# Side-chain replacements in a nanobody against an ANTAR domain-containing protein

The target was an ANTAR domain-containing protein from Alphaproteobacteria, and the sequence used may be only one domain of it. The site was a mostly helical surface with a short loop, where acidic side chains lay beside hydrophobic ones.

Target sequence: MTRMVTEKALELLTQSVSDIVGSETQIADALLCAVHSGKQTDMAWARMSFDQLESGVRRKVHGRALALAESNTVH

Starting nanobody: QLQLVESGGGLVQAGGSMRLSCAASRNIRLRRMGWHRQAPGKQRELVAKILFDTTDYADSVKGRFTISRDNTKNTVYLQMNSLKVEDTAVYYCAARPTINSFPYWGQGTQVTVSS

Predicted starting complex, target first:
């Protein structure tokens, strides 16, 4: 069974959701739980929660994740 | 299990500054961390919280207190400037796994601000 994302990608996604959607949100919570537990059920819940975001919000999250990844690469 | 140990408290005069530290026994990079305080006879209240680069503060401390962290040392800091007698309390470091879960608490450090 394929994980939703790699561990690094999941961490970047989590920070991006926190930055764009909010740190005190159910989706940030779901992603944090998935990162900490590594359980497939938590990953699935995080995936379902992310997929329910509006497409414009998902686009902003992906853009933020790319910016964070490029920032780490520059250093 | 996650353990949190506060340090840096003590006695300080009003108008002074103090820096609290919270050493964590585990990685804090992906954890909701914060500081709370409890004055005698009052309920414990949130002072500051941090997740990644996002911070938030109680209105009573905005502009005077700064929360920060050093992920390489697994340590969260609370820089307290322009201290007032009203800031006298036991300060607790907290880690919250989810929005609605009980925080993991440290043992607390006493901060006493004298006039």

All structures and binding outcomes here were computed, and none was measured. Numbering runs sequentially along each chain and follows no antibody scheme.

In the starting model, the binder's CDR1 reached from target E11 to H36 and paired with the acidic E24 and D29. CDR2 covered target T14, Q15, S18, S23 and E24, while CDR3 lay against E24, T25 and D29. Each trial made one replacement in the incumbent, meaning the best design up to that point.

## 1. L30->Y

With L30->Y in CDR1, the nanobody was predicted to bind worse than the starting design. Leucine had rested against target E11 and V35, with a backbone hydrogen bond to H36. The tyrosine variant could not be placed reliably, so a poor fit for the larger ring was only a guess. Leucine stayed.

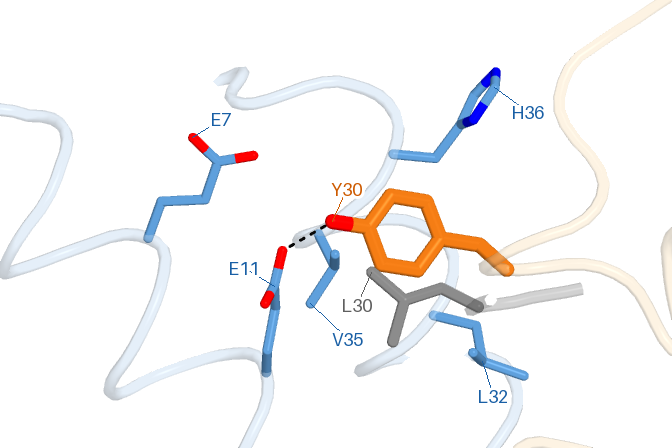
Binder replacement L30->Y, with the old side chain in gray, the new one in orange, and target E7, E11, L32, V35 and H36 in blue. Each close-up shows one of several predicted models, with close polar atoms joined by dashes; a bond that most other predictions lack is treated as absent in the text.

## 2. T98->R

T98->R in CDR3 left predicted binding essentially unchanged. Threonine had packed against target D29, whereas arginine lay against C33, and binder F52 picked up a contact with target L32. This looked like an even exchange, and the incumbent was kept.

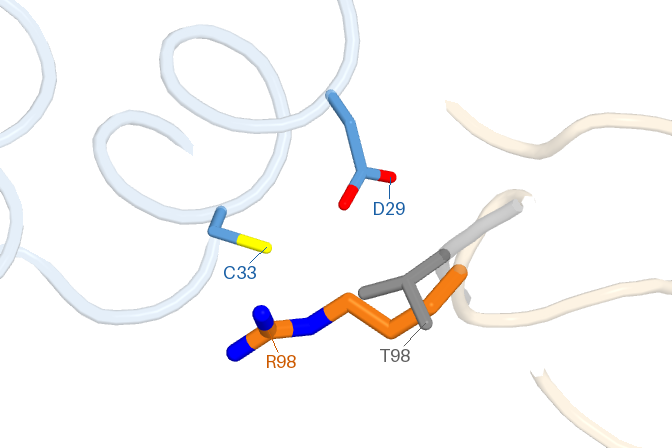
T98->R on the binder, beside target D29 and C33.

## 3. R29->H

The CDR1 replacement R29->H was about level with the incumbent by the score. Arginine had formed a salt bridge with target E11, which the shorter, mostly neutral histidine only grazed. The contacts did not explain why losing that bridge cost so little. R29 remained.

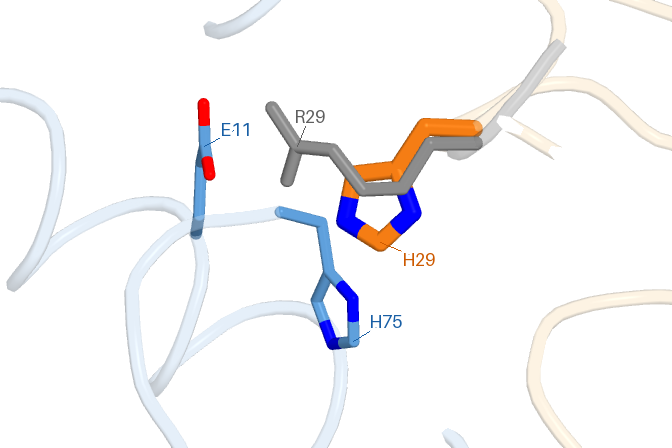
R29->H, shown with target E11 and H75.

## 4. I99->R

The modelled interaction got stronger with I99->R in CDR3. Isoleucine had lain against target E24, T25 and D29 and made a backbone hydrogen bond to D29. Arginine preserved all of this, adding a salt bridge to D29 and a hydrogen bond to the backbone of E24.

Its aliphatic stem probably stood in for the isoleucine, while its positive tip suited the acidic surroundings. This variant became the incumbent.

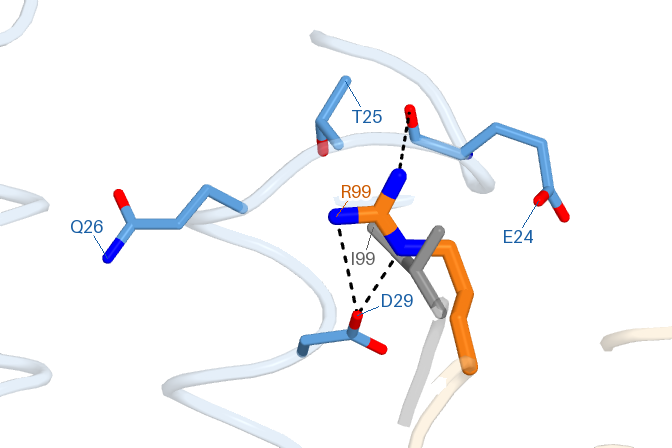
I99->R among target E24, T25, Q26 and D29.

## 5. L30->M

Predicted binding was improved by L30->M in CDR1. In the incumbent, leucine touched target E11 and T14. Methionine held those contacts and the backbone hydrogen bond to H36, and also reached L32 and V35. A longer, unbranched chain may have followed this partly hydrophobic surface more closely. M30 was carried forward alongside R99.

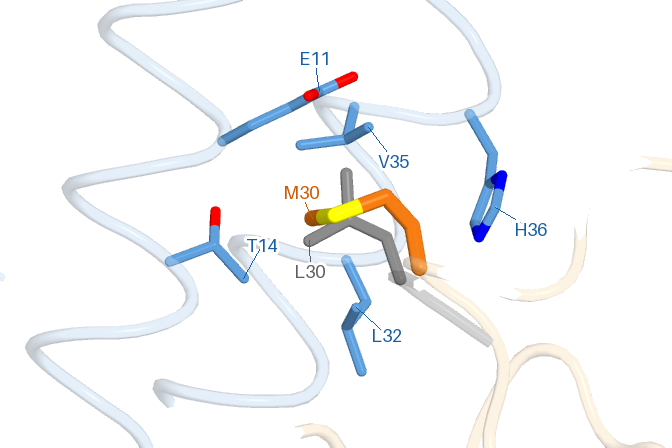
L30->M with target E11, T14, L32, V35 and H36.

## 6. R29->Y

R29->Y was inferior to the incumbent by the score. The salt bridge to target E11 gave way to a hydrogen bond with Q15. Lost charge was unlikely to be the whole explanation, because histidine had given up the same bridge at little cost. The bulkier ring may also have been harder to accommodate. Arginine was retained.

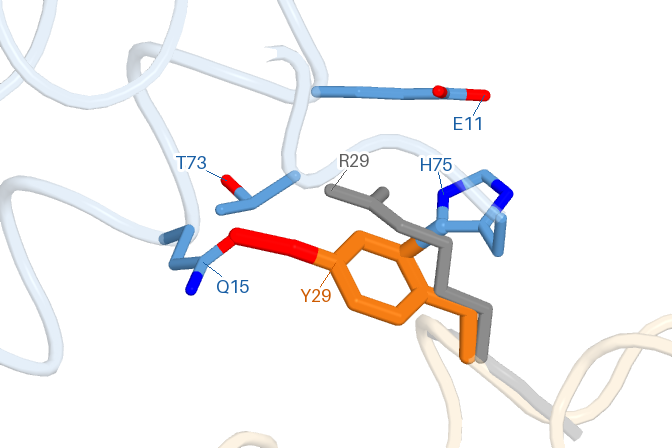
R29->Y near target E11, Q15, T73 and H75.

## 7. L51->N

After L51->N in CDR2, the modelled interaction got much weaker. Leucine had sat against target S23 and L32, and the variant gave no dependable binding geometry to compare with it. Asparagine is close to leucine in size but polar, so it plausibly made a poor partner for the hydrophobic L32. The replacement was dropped.

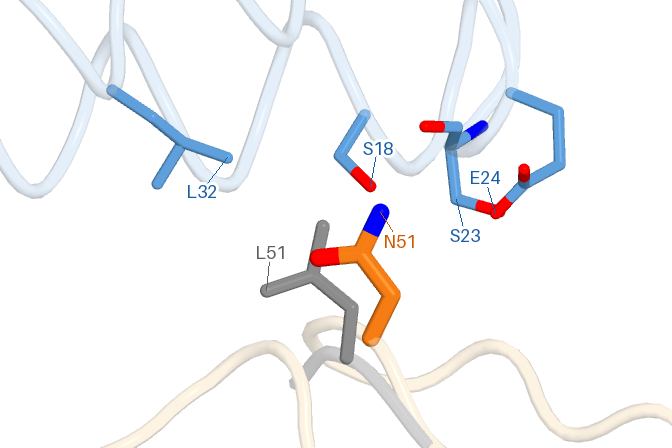
L51->N laid onto the earlier design's pose, with target S18, S23, E24 and L32.

## 8. F52->R

The variant carrying F52->R in CDR2 was predicted to bind far worse. Phenylalanine had covered target T14, Q15 and S18 along a helix face, while the arginine variant's position on the target was uncertain. Those target residues are polar but uncharged, so arginine probably gave up the ring's packing without finding a countercharge among them. F52 stayed.

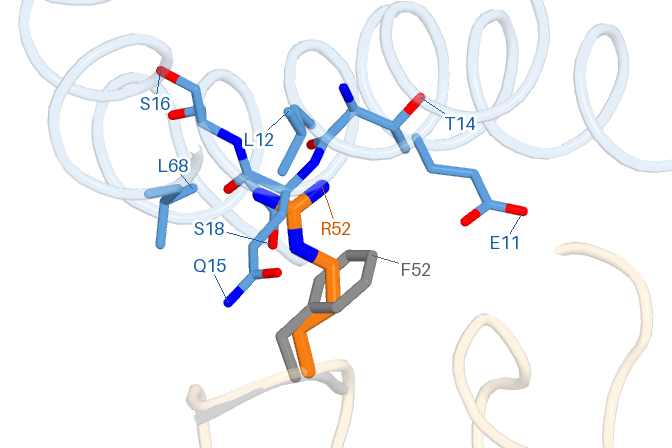
F52->R superimposed on the earlier design's pose, with target residues including T14, Q15 and S18.

## 9. R31->Y

R31->Y in CDR1 greatly improved predicted binding. Both side chains packed against target H36, and the only added contact lay elsewhere, a hydrogen bond from binder R99 to the backbone of target T25.

An aromatic ring can offer histidine a broad, rigid surface and has less flexibility to lose than arginine. That may have helped, although the contacts alone did not account for so large a gain. Y31 joined M30 and R99 in the incumbent.

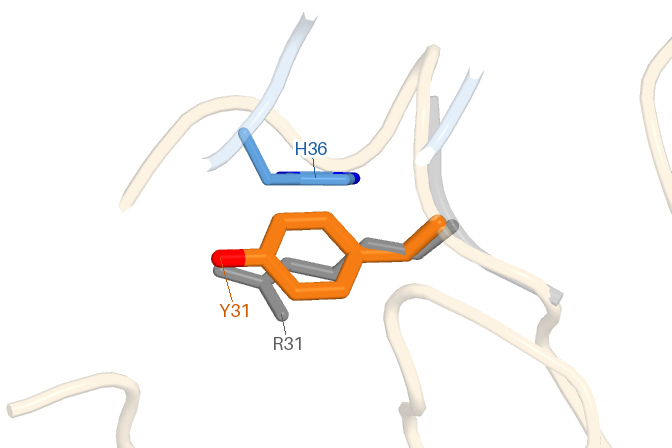
R31->Y next to target H36.

## 10. R29->G

Predicted binding was sharply reduced by R29->G. In this incumbent, arginine both paired with target E11 and hydrogen-bonded to Q15. No trustworthy pose emerged for the variant.

Glycine removes the side chain and frees the backbone, so CDR1 may have lost its shape as well as those contacts. This would fit the earlier tolerance of histidine, though that was tested in a different background. The incumbent stood.

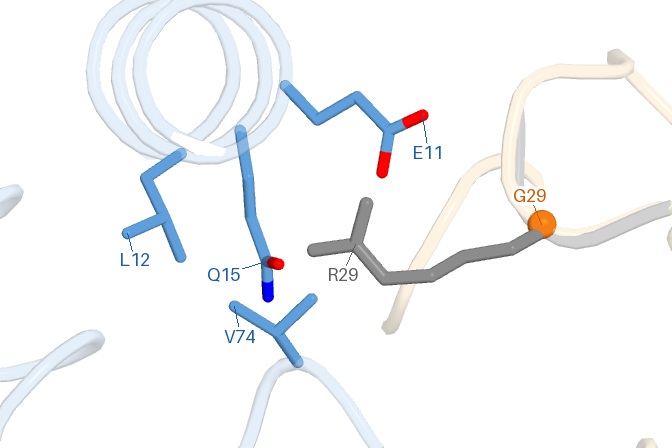
R29->G overlaid on the earlier design's pose, with target E11, L12, Q15 and V74.

## 11. Y31->T

By the score, Y31->T was far inferior. Threonine hardly reached target H36, against which tyrosine had rested. Binder R32 also lost its contact with target L32, binder T98 came away from target D29, and binder R99 lost its hydrogen bond to the target T25 backbone.

Since arginine and tyrosine had both reached H36, a large side chain here seemed to help seat the neighboring loops. Tyrosine was kept.

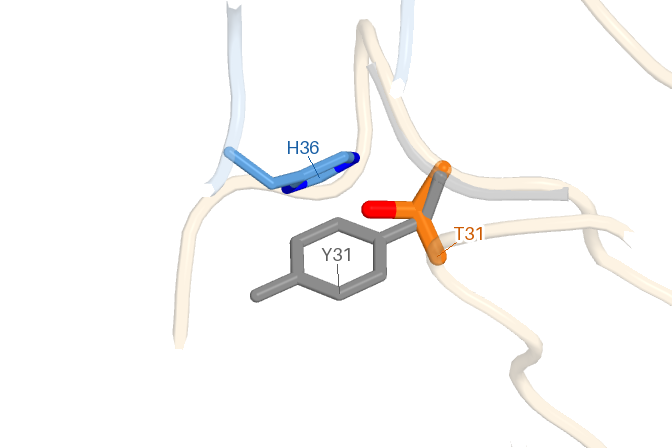
Y31->T, shown with target H36.

## 12. F52->L

F52->L made the modelled interaction much weaker. Leucine still met target T14 and Q15 but no longer covered S18. The hydrogen bond from binder R29 to target Q15 disappeared, as did the contact of binder L51 with target S23. New contacts from binder M30 to target L32 and from binder D53 to target Q15 evidently did not compensate.

Together with trial 8, this suggested that the ring's breadth mattered and hydrophobicity alone was insufficient. Phenylalanine remained.

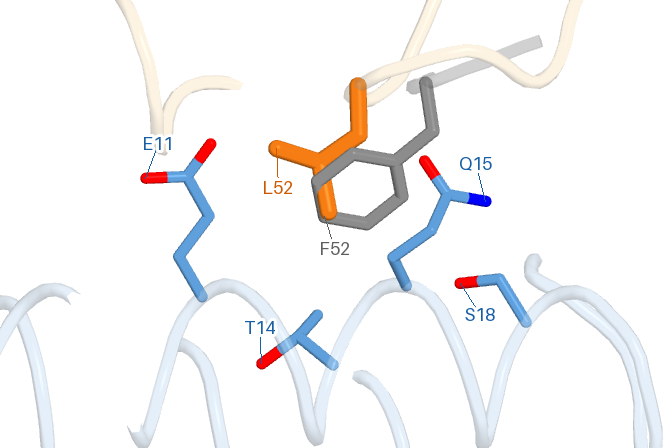
F52->L beside target E11, T14, Q15 and S18.

## 13. M30->L

Restoring the starting residue with M30->L reduced predicted binding. Leucine maintained the packing against target E11 and V35 and the backbone hydrogen bond to H36, but lost T14.

Methionine was thus preferred in both backgrounds, although the contacts separating it from leucine differed from those in trial 5. Overall reach therefore seemed a likelier explanation than any particular partner. M30 stayed.

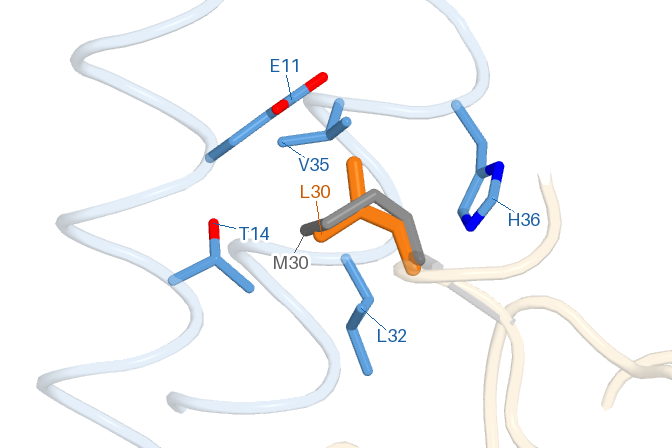
M30->L among target E11, T14, L32, V35 and H36.

## 14. D53->N

With D53->N in CDR2, the modelled interaction stayed about as strong. Aspartate had only brushed target Q15, and asparagine was just as marginally in touch with Q15 and R64. The negative charge appeared to matter little at this edge of the interface, and the replacement was not adopted.

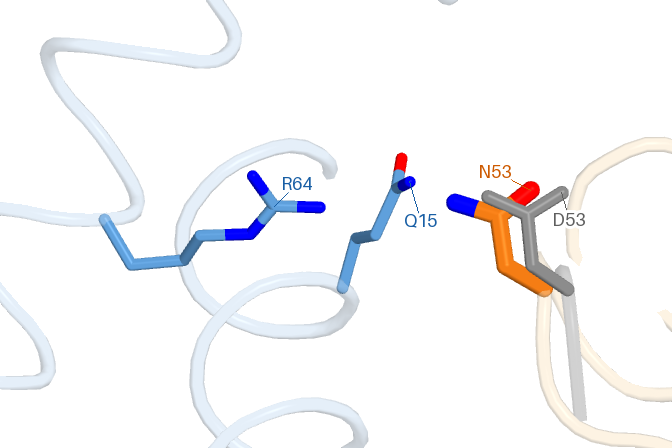
D53->N near target Q15 and R64.

## 15. M30->Y

The M30->Y variant was predicted to bind much worse. Tyrosine kept the contacts with target E11, V35 and H36, traded T14 for L32, and added a hydrogen bond to E11. However, binder R29 lost its salt bridge to target E11, and binder R99 lost its bond to the target T25 backbone.

The rigid ring may have made its own contacts at the expense of its neighbors, consistent with tyrosine's result in trial 1. Methionine was retained.

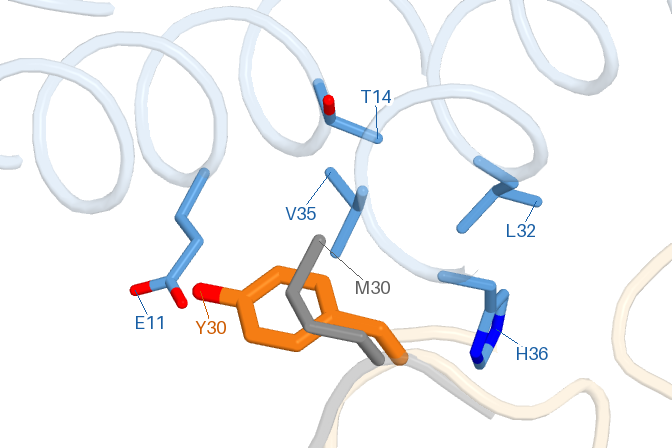
M30->Y with target E11, T14, L32, V35 and H36.

## 16. R32->V

Predicted binding was greatly reduced by R32->V in CDR1. Arginine had formed salt bridges with target E24 and D29, hydrogen-bonded to the S23 backbone and leaned on L32. Valine made no lasting contact, presumably because it was short and uncharged.

Binder L51 and T98 also lost packing. A new backbone hydrogen bond between binder P97 and target H36, and a salt bridge from binder R99 to target E24, did not rescue the variant. R32 stayed.

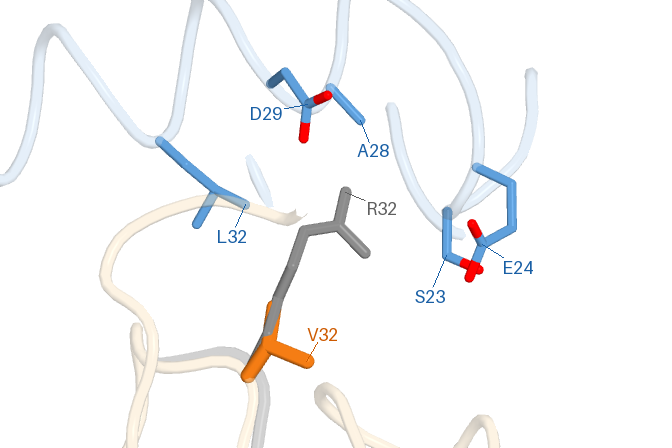
R32->V, shown with target S23, E24, A28, D29 and L32.

## 17. R32->H

The modelled interaction got weaker with R32->H. In place of arginine's salt bridges and hydrogen bond, histidine merely skimmed target S23, D29 and L32. Binder M30 and P97 gained contacts, while L51, T98 and R99 lost some.

The penalty was smaller than with valine, perhaps because histidine filled part of the space. Neither supplied arginine's length and charge, and the incumbent was kept.

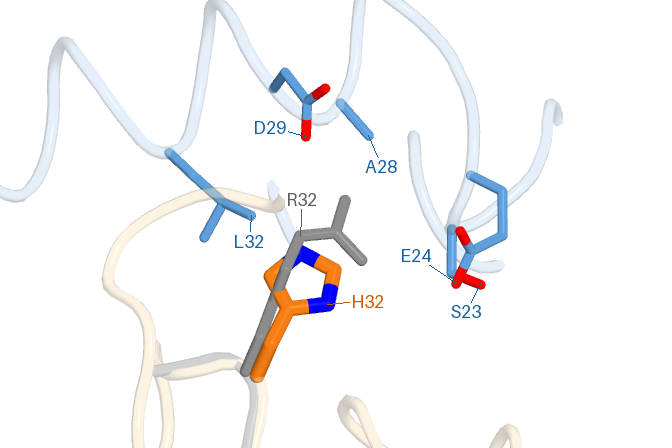
R32->H near target S23, E24, A28, D29 and L32.

## 18. D53->S

D53->S was predicted to bind about as well as the incumbent. A glancing contact with target Q15 became an equally faint one with D19. Binder L51 lost touch with target L32, and binder R99 lost its bond to the target T25 backbone, at no clear cost. Those particular losses were therefore unlikely to explain the earlier penalties by themselves. Aspartate remained.

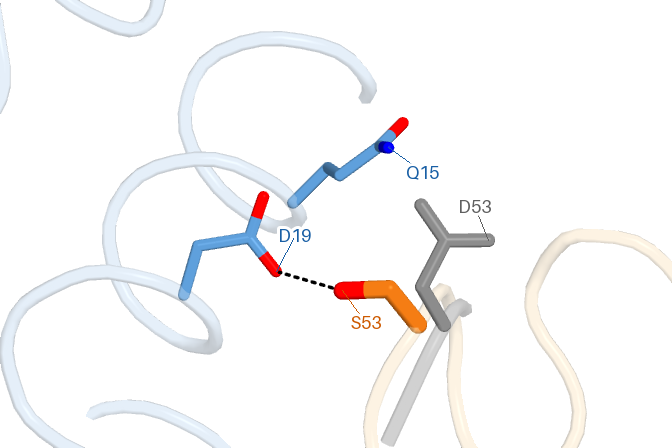
D53->S beside target Q15 and D19.

## The final design and what the target favored

The best design overall was the incumbent from trial 9, carrying L30->M/R31->Y/I99->R. It was predicted to bind far better than the start, and its interface was modelled with confidence.

Final nanobody: QLQLVESGGGLVQAGGSMRLSCAASRNIRMYRMGWHRQAPGKQRELVAKILFDTTDYADSVKGRFTISRDNTKNTVYLQMNSLKVEDTAVYYCAARPTRNSFPYWGQGTQVTVSS

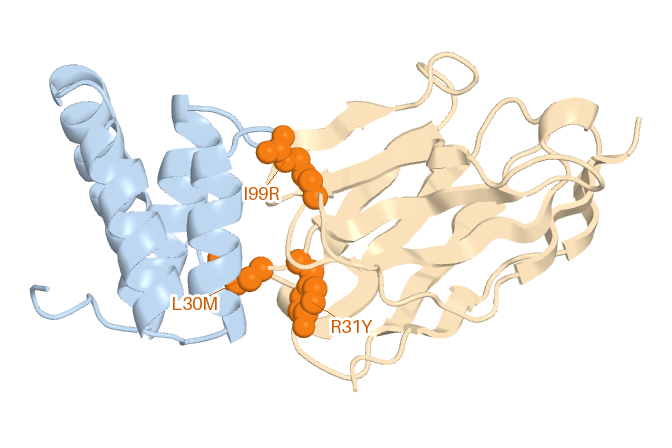
The whole final complex, with the target in pale blue, the binder in pale orange and the side chains of L30->M/R31->Y/I99->R as orange spheres.

The predictions favored long, positive side chains facing target E24 and D29, supplied by arginine at binder positions 32 and 99. Binder K49 also paired with target E24 but was never varied. Around this charged center, they favored an aromatic ring at binder position 31 against target H36, and phenylalanine at 52 across target T14, Q15 and S18. Flexible methionine was preferred at binder position 30, against target E11, T14 and V35, and hydrophobic leucine at 51, beside target S23 and L32.

Binder position 29 was well served by arginine facing target E11 and Q15, although histidine was tolerated in the starting background. Positions 53 and 98 accepted the few replacements tried. The changes to avoid in the binder, according to these predictions, were glycine or tyrosine at 29, tyrosine at 30, a small residue at 31, a shorter neutral one at 32, a polar one at 51, and loss of the ring at 52.